User: The target is ABC-three component system middle component 6 from Actinomycetes, possibly just one domain of it: MRLMLLPTEEIDADQALLSVGATLISLLEAPATVSDLWERFRQHTRRTGCHARVTFDWFALALSMLFTLQVVRWNDDQELERCHAPA

The starting design is a 64-residue minibinder: SFKEELKEEFKEELRKAGLSEEEVESYGEGIEEAIDILKLAGMSEEEIRQAVAIMLRFAIALHQ

Where do they meet?

Reply: The site is mostly helical. The binder's second helix lies against target Leu63, Ser64, Phe67, Thr68 and Trp74. Its third helix covers a hydrophobic patch around target Leu18, Leu61 and Met65 and reaches the acidic Glu10 and Asp14. All structures and binding outcomes here are predictions from a modelled interface, not measurements.

User: What does glutamine in place of binder Glu23 do?

Reply: Predicted affinity increases, and this mutant becomes the working design. The mutation removes a negative charge from the second helix, but neither residue keeps contact with the target, so the contacts don't explain the gain.

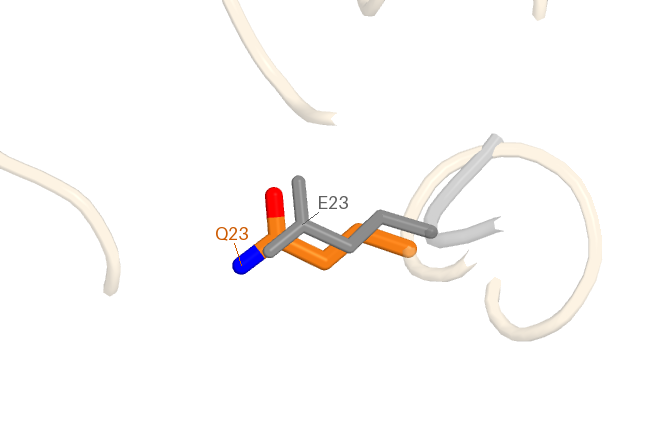
Glutamine (orange) in place of Glu23 (gray), with no target residue near enough to draw in the blue used in other close-ups. In every panel, a dashed line is a polar contact in that particular model; a bond that most other predictions lack is treated as absent in the text.

User: And glycine in place of Ala34, with methionine in place of Phe58?

Reply: The pair is predicted to strengthen binding, and both are kept. Ala34 rested against target Ser64, whereas Gly34 hydrogen-bonds to it through the backbone, perhaps because losing the methyl group lets the helices approach. Flexible Met58 retains the ring's contacts with target Asp14, Leu17 and Met65 but loses Leu18, and binder Met55 now reaches Ser64. Neither mutation can be credited alone.

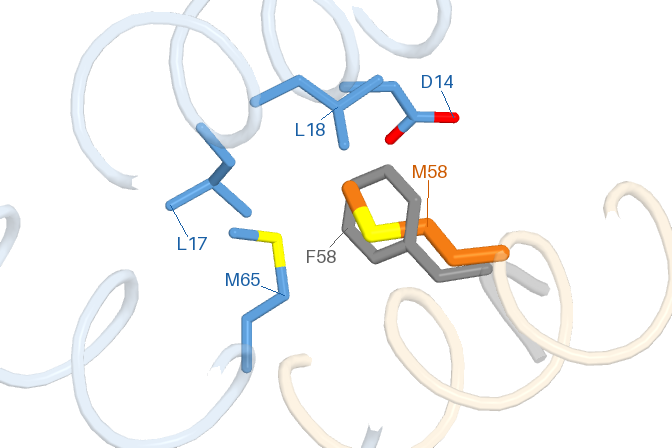
Methionine in place of Phe58, with target Asp14, Leu17, Leu18 and Met65.

User: What about methionine in place of Glu29 and valine in place of Ile31?

Reply: Predicted binding is essentially unchanged, so the working design stays. Glu29 only grazed target Gln70, and methionine finds no lasting partner. The smaller valine still meets target Thr68, which binder Phe10 now touches too.

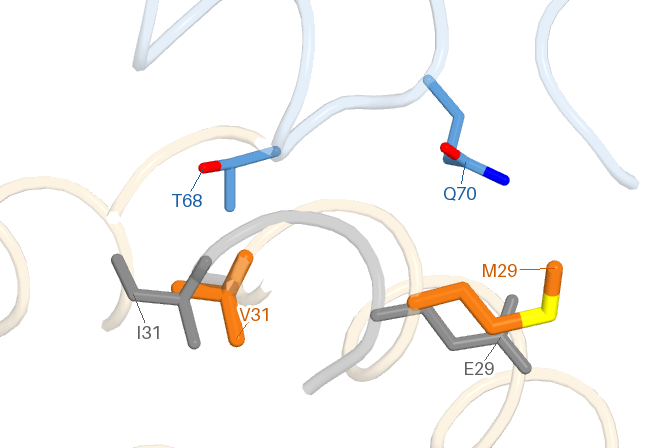
Valine in place of Ile31 and methionine in place of Glu29, with target Thr68 and Gln70.

User: Lysine in place of Glu33?

Reply: It is about level by the score and is not adopted. Lysine loses the hydrogen bond to target Trp74 but still lies against Phe67, suggesting that neither that bond nor the negative charge is essential.

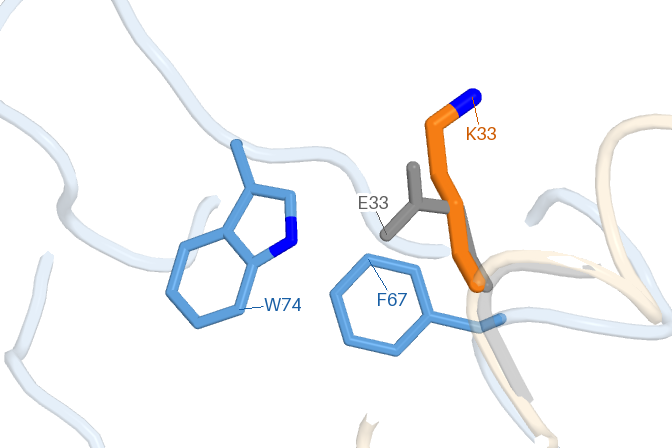
Lysine in place of Glu33, with target Phe67 and Trp74.

User: Aspartate in place of Glu45?

Reply: Predicted affinity holds steady, and Glu45 stays. This third-helix position keeps its charge and has no stable target contact with either side chain.

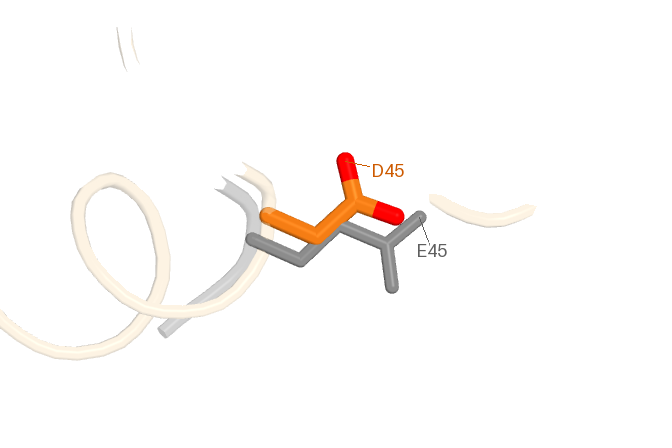
Aspartate in place of Glu45, with no target residue close enough to show.

User: How does leucine in place of Ile31 fare?

Reply: The modelled interaction is about as strong as before, so isoleucine remains. Both hydrophobic isomers sit against target Thr68, which seems indifferent to where the side chain branches.

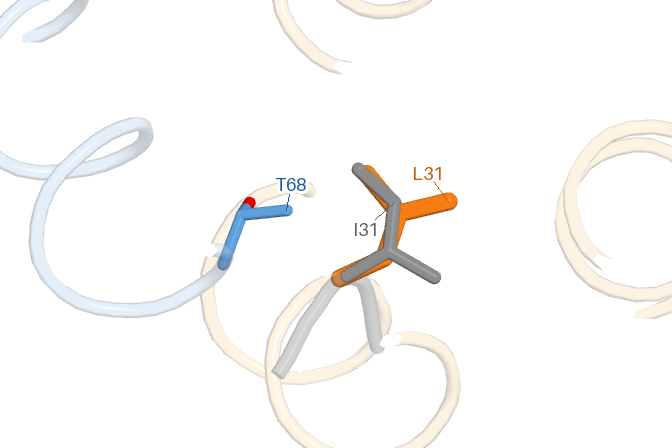
Leucine in place of Ile31, beside target Thr68.

User: Asparagine in place of Gly30?

Reply: Predicted binding is greatly reduced, and the mutant is dropped. Gly30, in the second helix, lightly brushes target Phe67, Thr68 and Gln70. There may be no room for asparagine here, though the mutant has no reliable bound arrangement in which to check that.

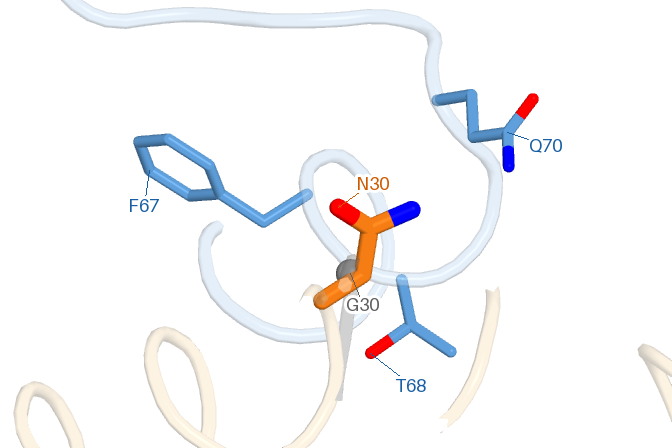
Asparagine in place of Gly30, with target Phe67, Thr68 and Gln70.

User: What happens with tryptophan in place of Gln50?

Reply: Predicted affinity hardly moves, and Gln50 stays. Glutamine only skims target Leu3, while the large ring reaches target Ala13, Trp58 and Leu61, and binder Ile54 picks up target Leu17. The contacts don't explain why this extra packing brings no benefit.

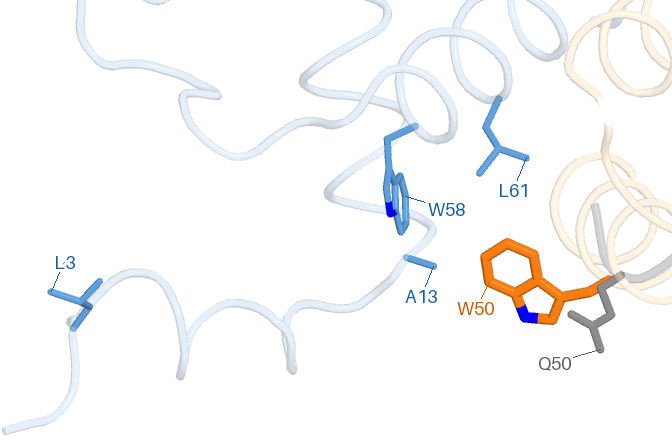
Tryptophan in place of Gln50, with target Leu3, Ala13, Trp58 and Leu61.

User: Alanine in place of Arg57?

Reply: This is predicted to weaken binding, so arginine is retained. It forms a salt bridge from the third helix to target Asp14, which short, uncharged alanine cannot replace. That loss is the likely cause, although binder Ser26 also loses its backbone hydrogen bond to target Gln70, while binder Tyr27 gains contact with Thr68.

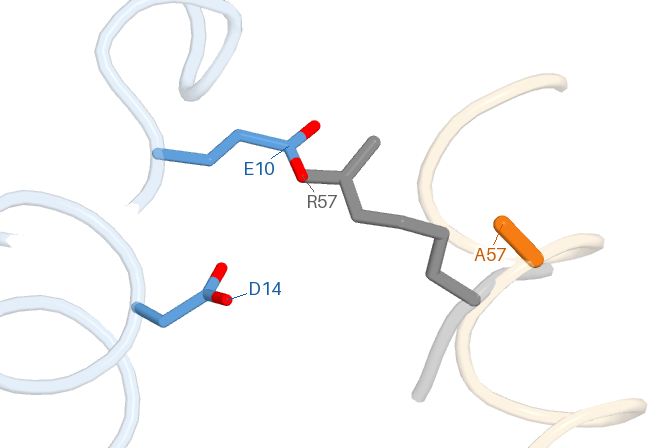
Alanine in place of Arg57, with target Glu10 and Asp14.

User: And alanine in place of Ile31?

Reply: Predicted binding is about the same, and the working design stands. Alanine scarcely reaches target Thr68, but binder Phe10 now leans on that residue and may compensate for the missing bulk.

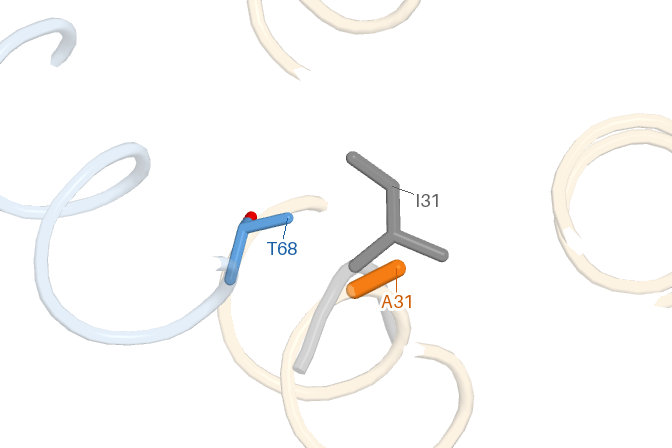
Alanine in place of Ile31, beside target Thr68.

User: Glutamine in place of Tyr27, together with aspartate in place of Glu47?

Reply: The mutant is far inferior by the score and is set aside. Tyr27 lay against target Leu69, and Glu47 made glancing contact with target Leu3. The mutant cannot be placed with confidence. Losing aromatic packing on a leucine is a plausible cause, but the two mutations are not tested separately.

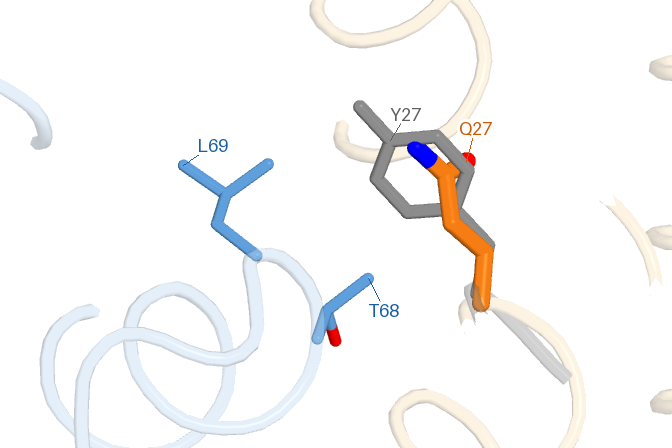
Glutamine in place of Tyr27, overlaid on the working design's pose, with target Thr68 and Leu69.

User: Glutamate in place of Gln50, plus glycine in place of Ala51?

Reply: There is no clear change in predicted affinity, and neither is kept. Position 50 gives up its faint touch on target Leu3, position 51 stays at the fringe of target Leu61, and binder Ile37 gains target Ser64. Both mutated positions appear peripheral.

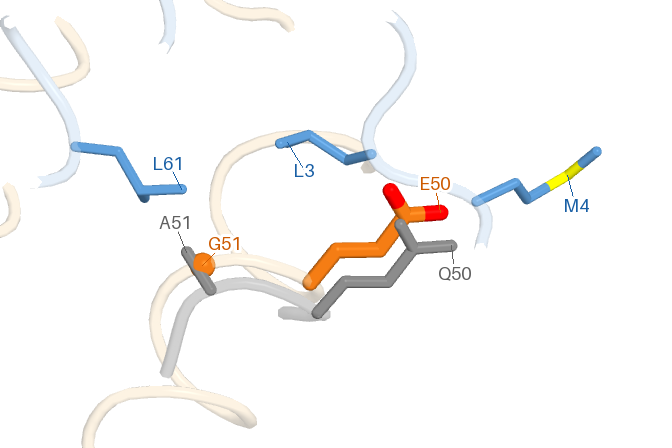
Glycine in place of Ala51 and glutamate in place of Gln50, with target Leu3, Met4 and Leu61.

User: What about aspartate in place of Glu33 and phenylalanine in place of Ala53?

Reply: The modelled interaction gets stronger, and both enter the working design. The shorter Asp33 keeps contact with target Phe67 but loses the hydrogen bond to Trp74. Phe53 just reaches target Glu10, where alanine had no steady partner. Elsewhere, binder Tyr27 gains target Thr68 and binder Leu40 gains target Val34. The benefit may come from a subtle reseating, and it cannot be assigned to either mutation.

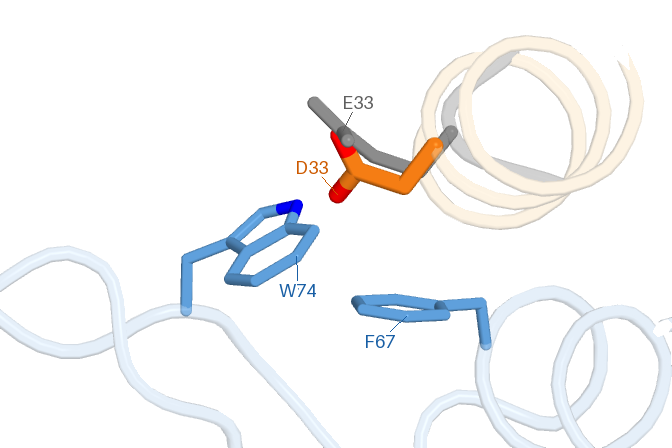
Aspartate in place of Glu33, with target Phe67 and Trp74.

User: Lysine in place of Ile31?

Reply: Predicted affinity decreases sharply, so Ile31 stays. Isoleucine sat against target Thr68, while the mutant has no dependable pose. Since valine, leucine and even alanine were tolerated, the likely trouble is burying a long, charged side chain.

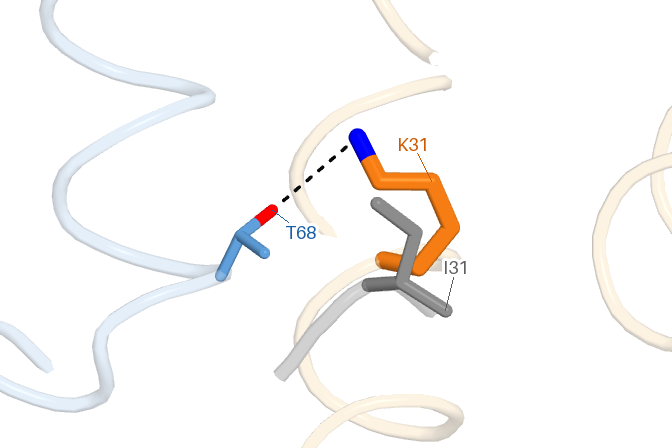
Lysine in place of Ile31, beside target Thr68.

User: Leucine in place of Ile31, combined with threonine in place of Asp33?

Reply: Predicted binding is reduced, and neither is carried forward. The two positions still meet target Thr68 and Phe67, respectively. However, binder Tyr27 loses Thr68 and binder Ile37 loses target Ala60 and Trp74, although binder Leu62 gains target Leu69. Leucine alone was neutral, which casts suspicion on threonine, a branched residue less suited to helices. That was in an earlier design, though, so the combination could be responsible.

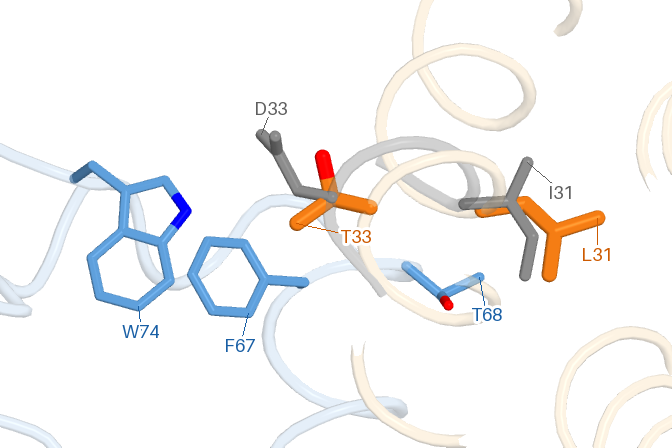
Threonine in place of Asp33 and leucine in place of Ile31, with target Phe67, Thr68 and Trp74.

User: Isoleucine in place of Gly34?

Reply: The modelled interaction gets much weaker, and glycine is kept. Its backbone hydrogen-bonds to target Ser64, a close approach that bulky isoleucine probably blocks. The mutant's own placement is too uncertain to read contacts from.

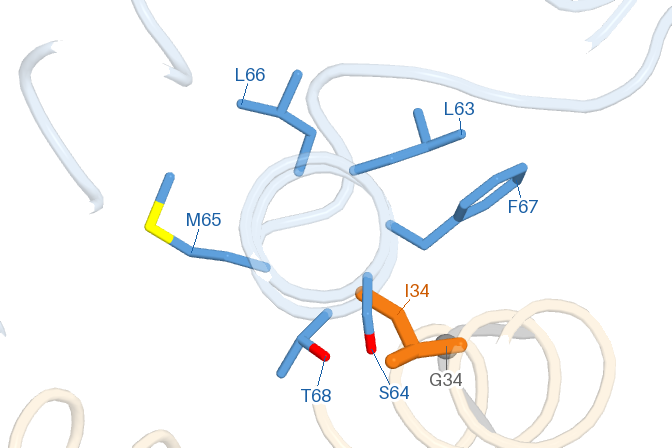
Isoleucine in place of Gly34, overlaid on the working design's pose, with target Leu63 through Thr68.

User: Tyrosine in place of Leu38 and lysine in place of Met58?

Reply: Together they are predicted to weaken binding severely, and both are discarded. Leu38 nestled against target Ala60, Leu61 and Ser64, and Met58 against Asp14, Leu18 and Met65. No trustworthy pose emerges for the mutant. Tyrosine may crowd the target helix, and lysine may bring charge onto a largely hydrophobic patch. Either or both could account for the loss.

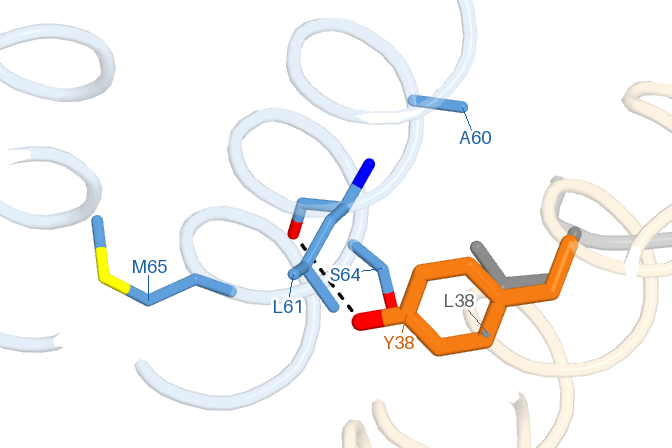
Tyrosine in place of Leu38, with target Ala60, Leu61, Ser64 and Met65.

User: Which design is best overall?

Reply: The working design carrying Gln23, Asp33, Gly34, Phe53 and Met58 is far superior to the start by the score, and its interface is confidently predicted. Its sequence is: SFKEELKEEFKEELRKAGLSEEQVESYGEGIEDGIDILKLAGMSEEEIRQAVFIMLRMAIALHQ

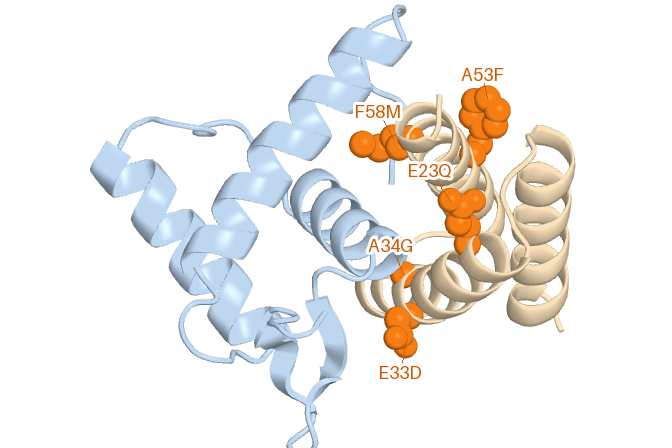
The final complex, with the target pale blue, the binder pale orange and the side chains that differ from the start as orange spheres.

User: So what does this target want from a binder?

Reply: The predictions favor a helix that fits closely against target Ser64, Phe67 and Thr68, with glycine at binder positions 30 and 34. Hydrophobic binder side chains surround that fit: Tyr27 on target Thr68 and Leu69, Ile37 on Leu63, Phe67 and Trp74, Leu38 on Ala60 and Leu61, and Met55 and Met58 on Met65. Polar contacts complete it, with binder Arg57 forming salt bridges to target Glu10 and Asp14, and binder Ser26 hydrogen-bonding to target Gln70.

Binder position 31 accepts small or medium aliphatic residues, and position 33 tolerates either charge, while extra bulk at 50 brings no predicted gain. The predictions argue against larger residues at 30 or 34, lysine at 31 and removing Arg57. On the less certain evidence of paired mutations, they also disfavor glutamine at 27, threonine at 33, tyrosine at 38 and lysine at 58.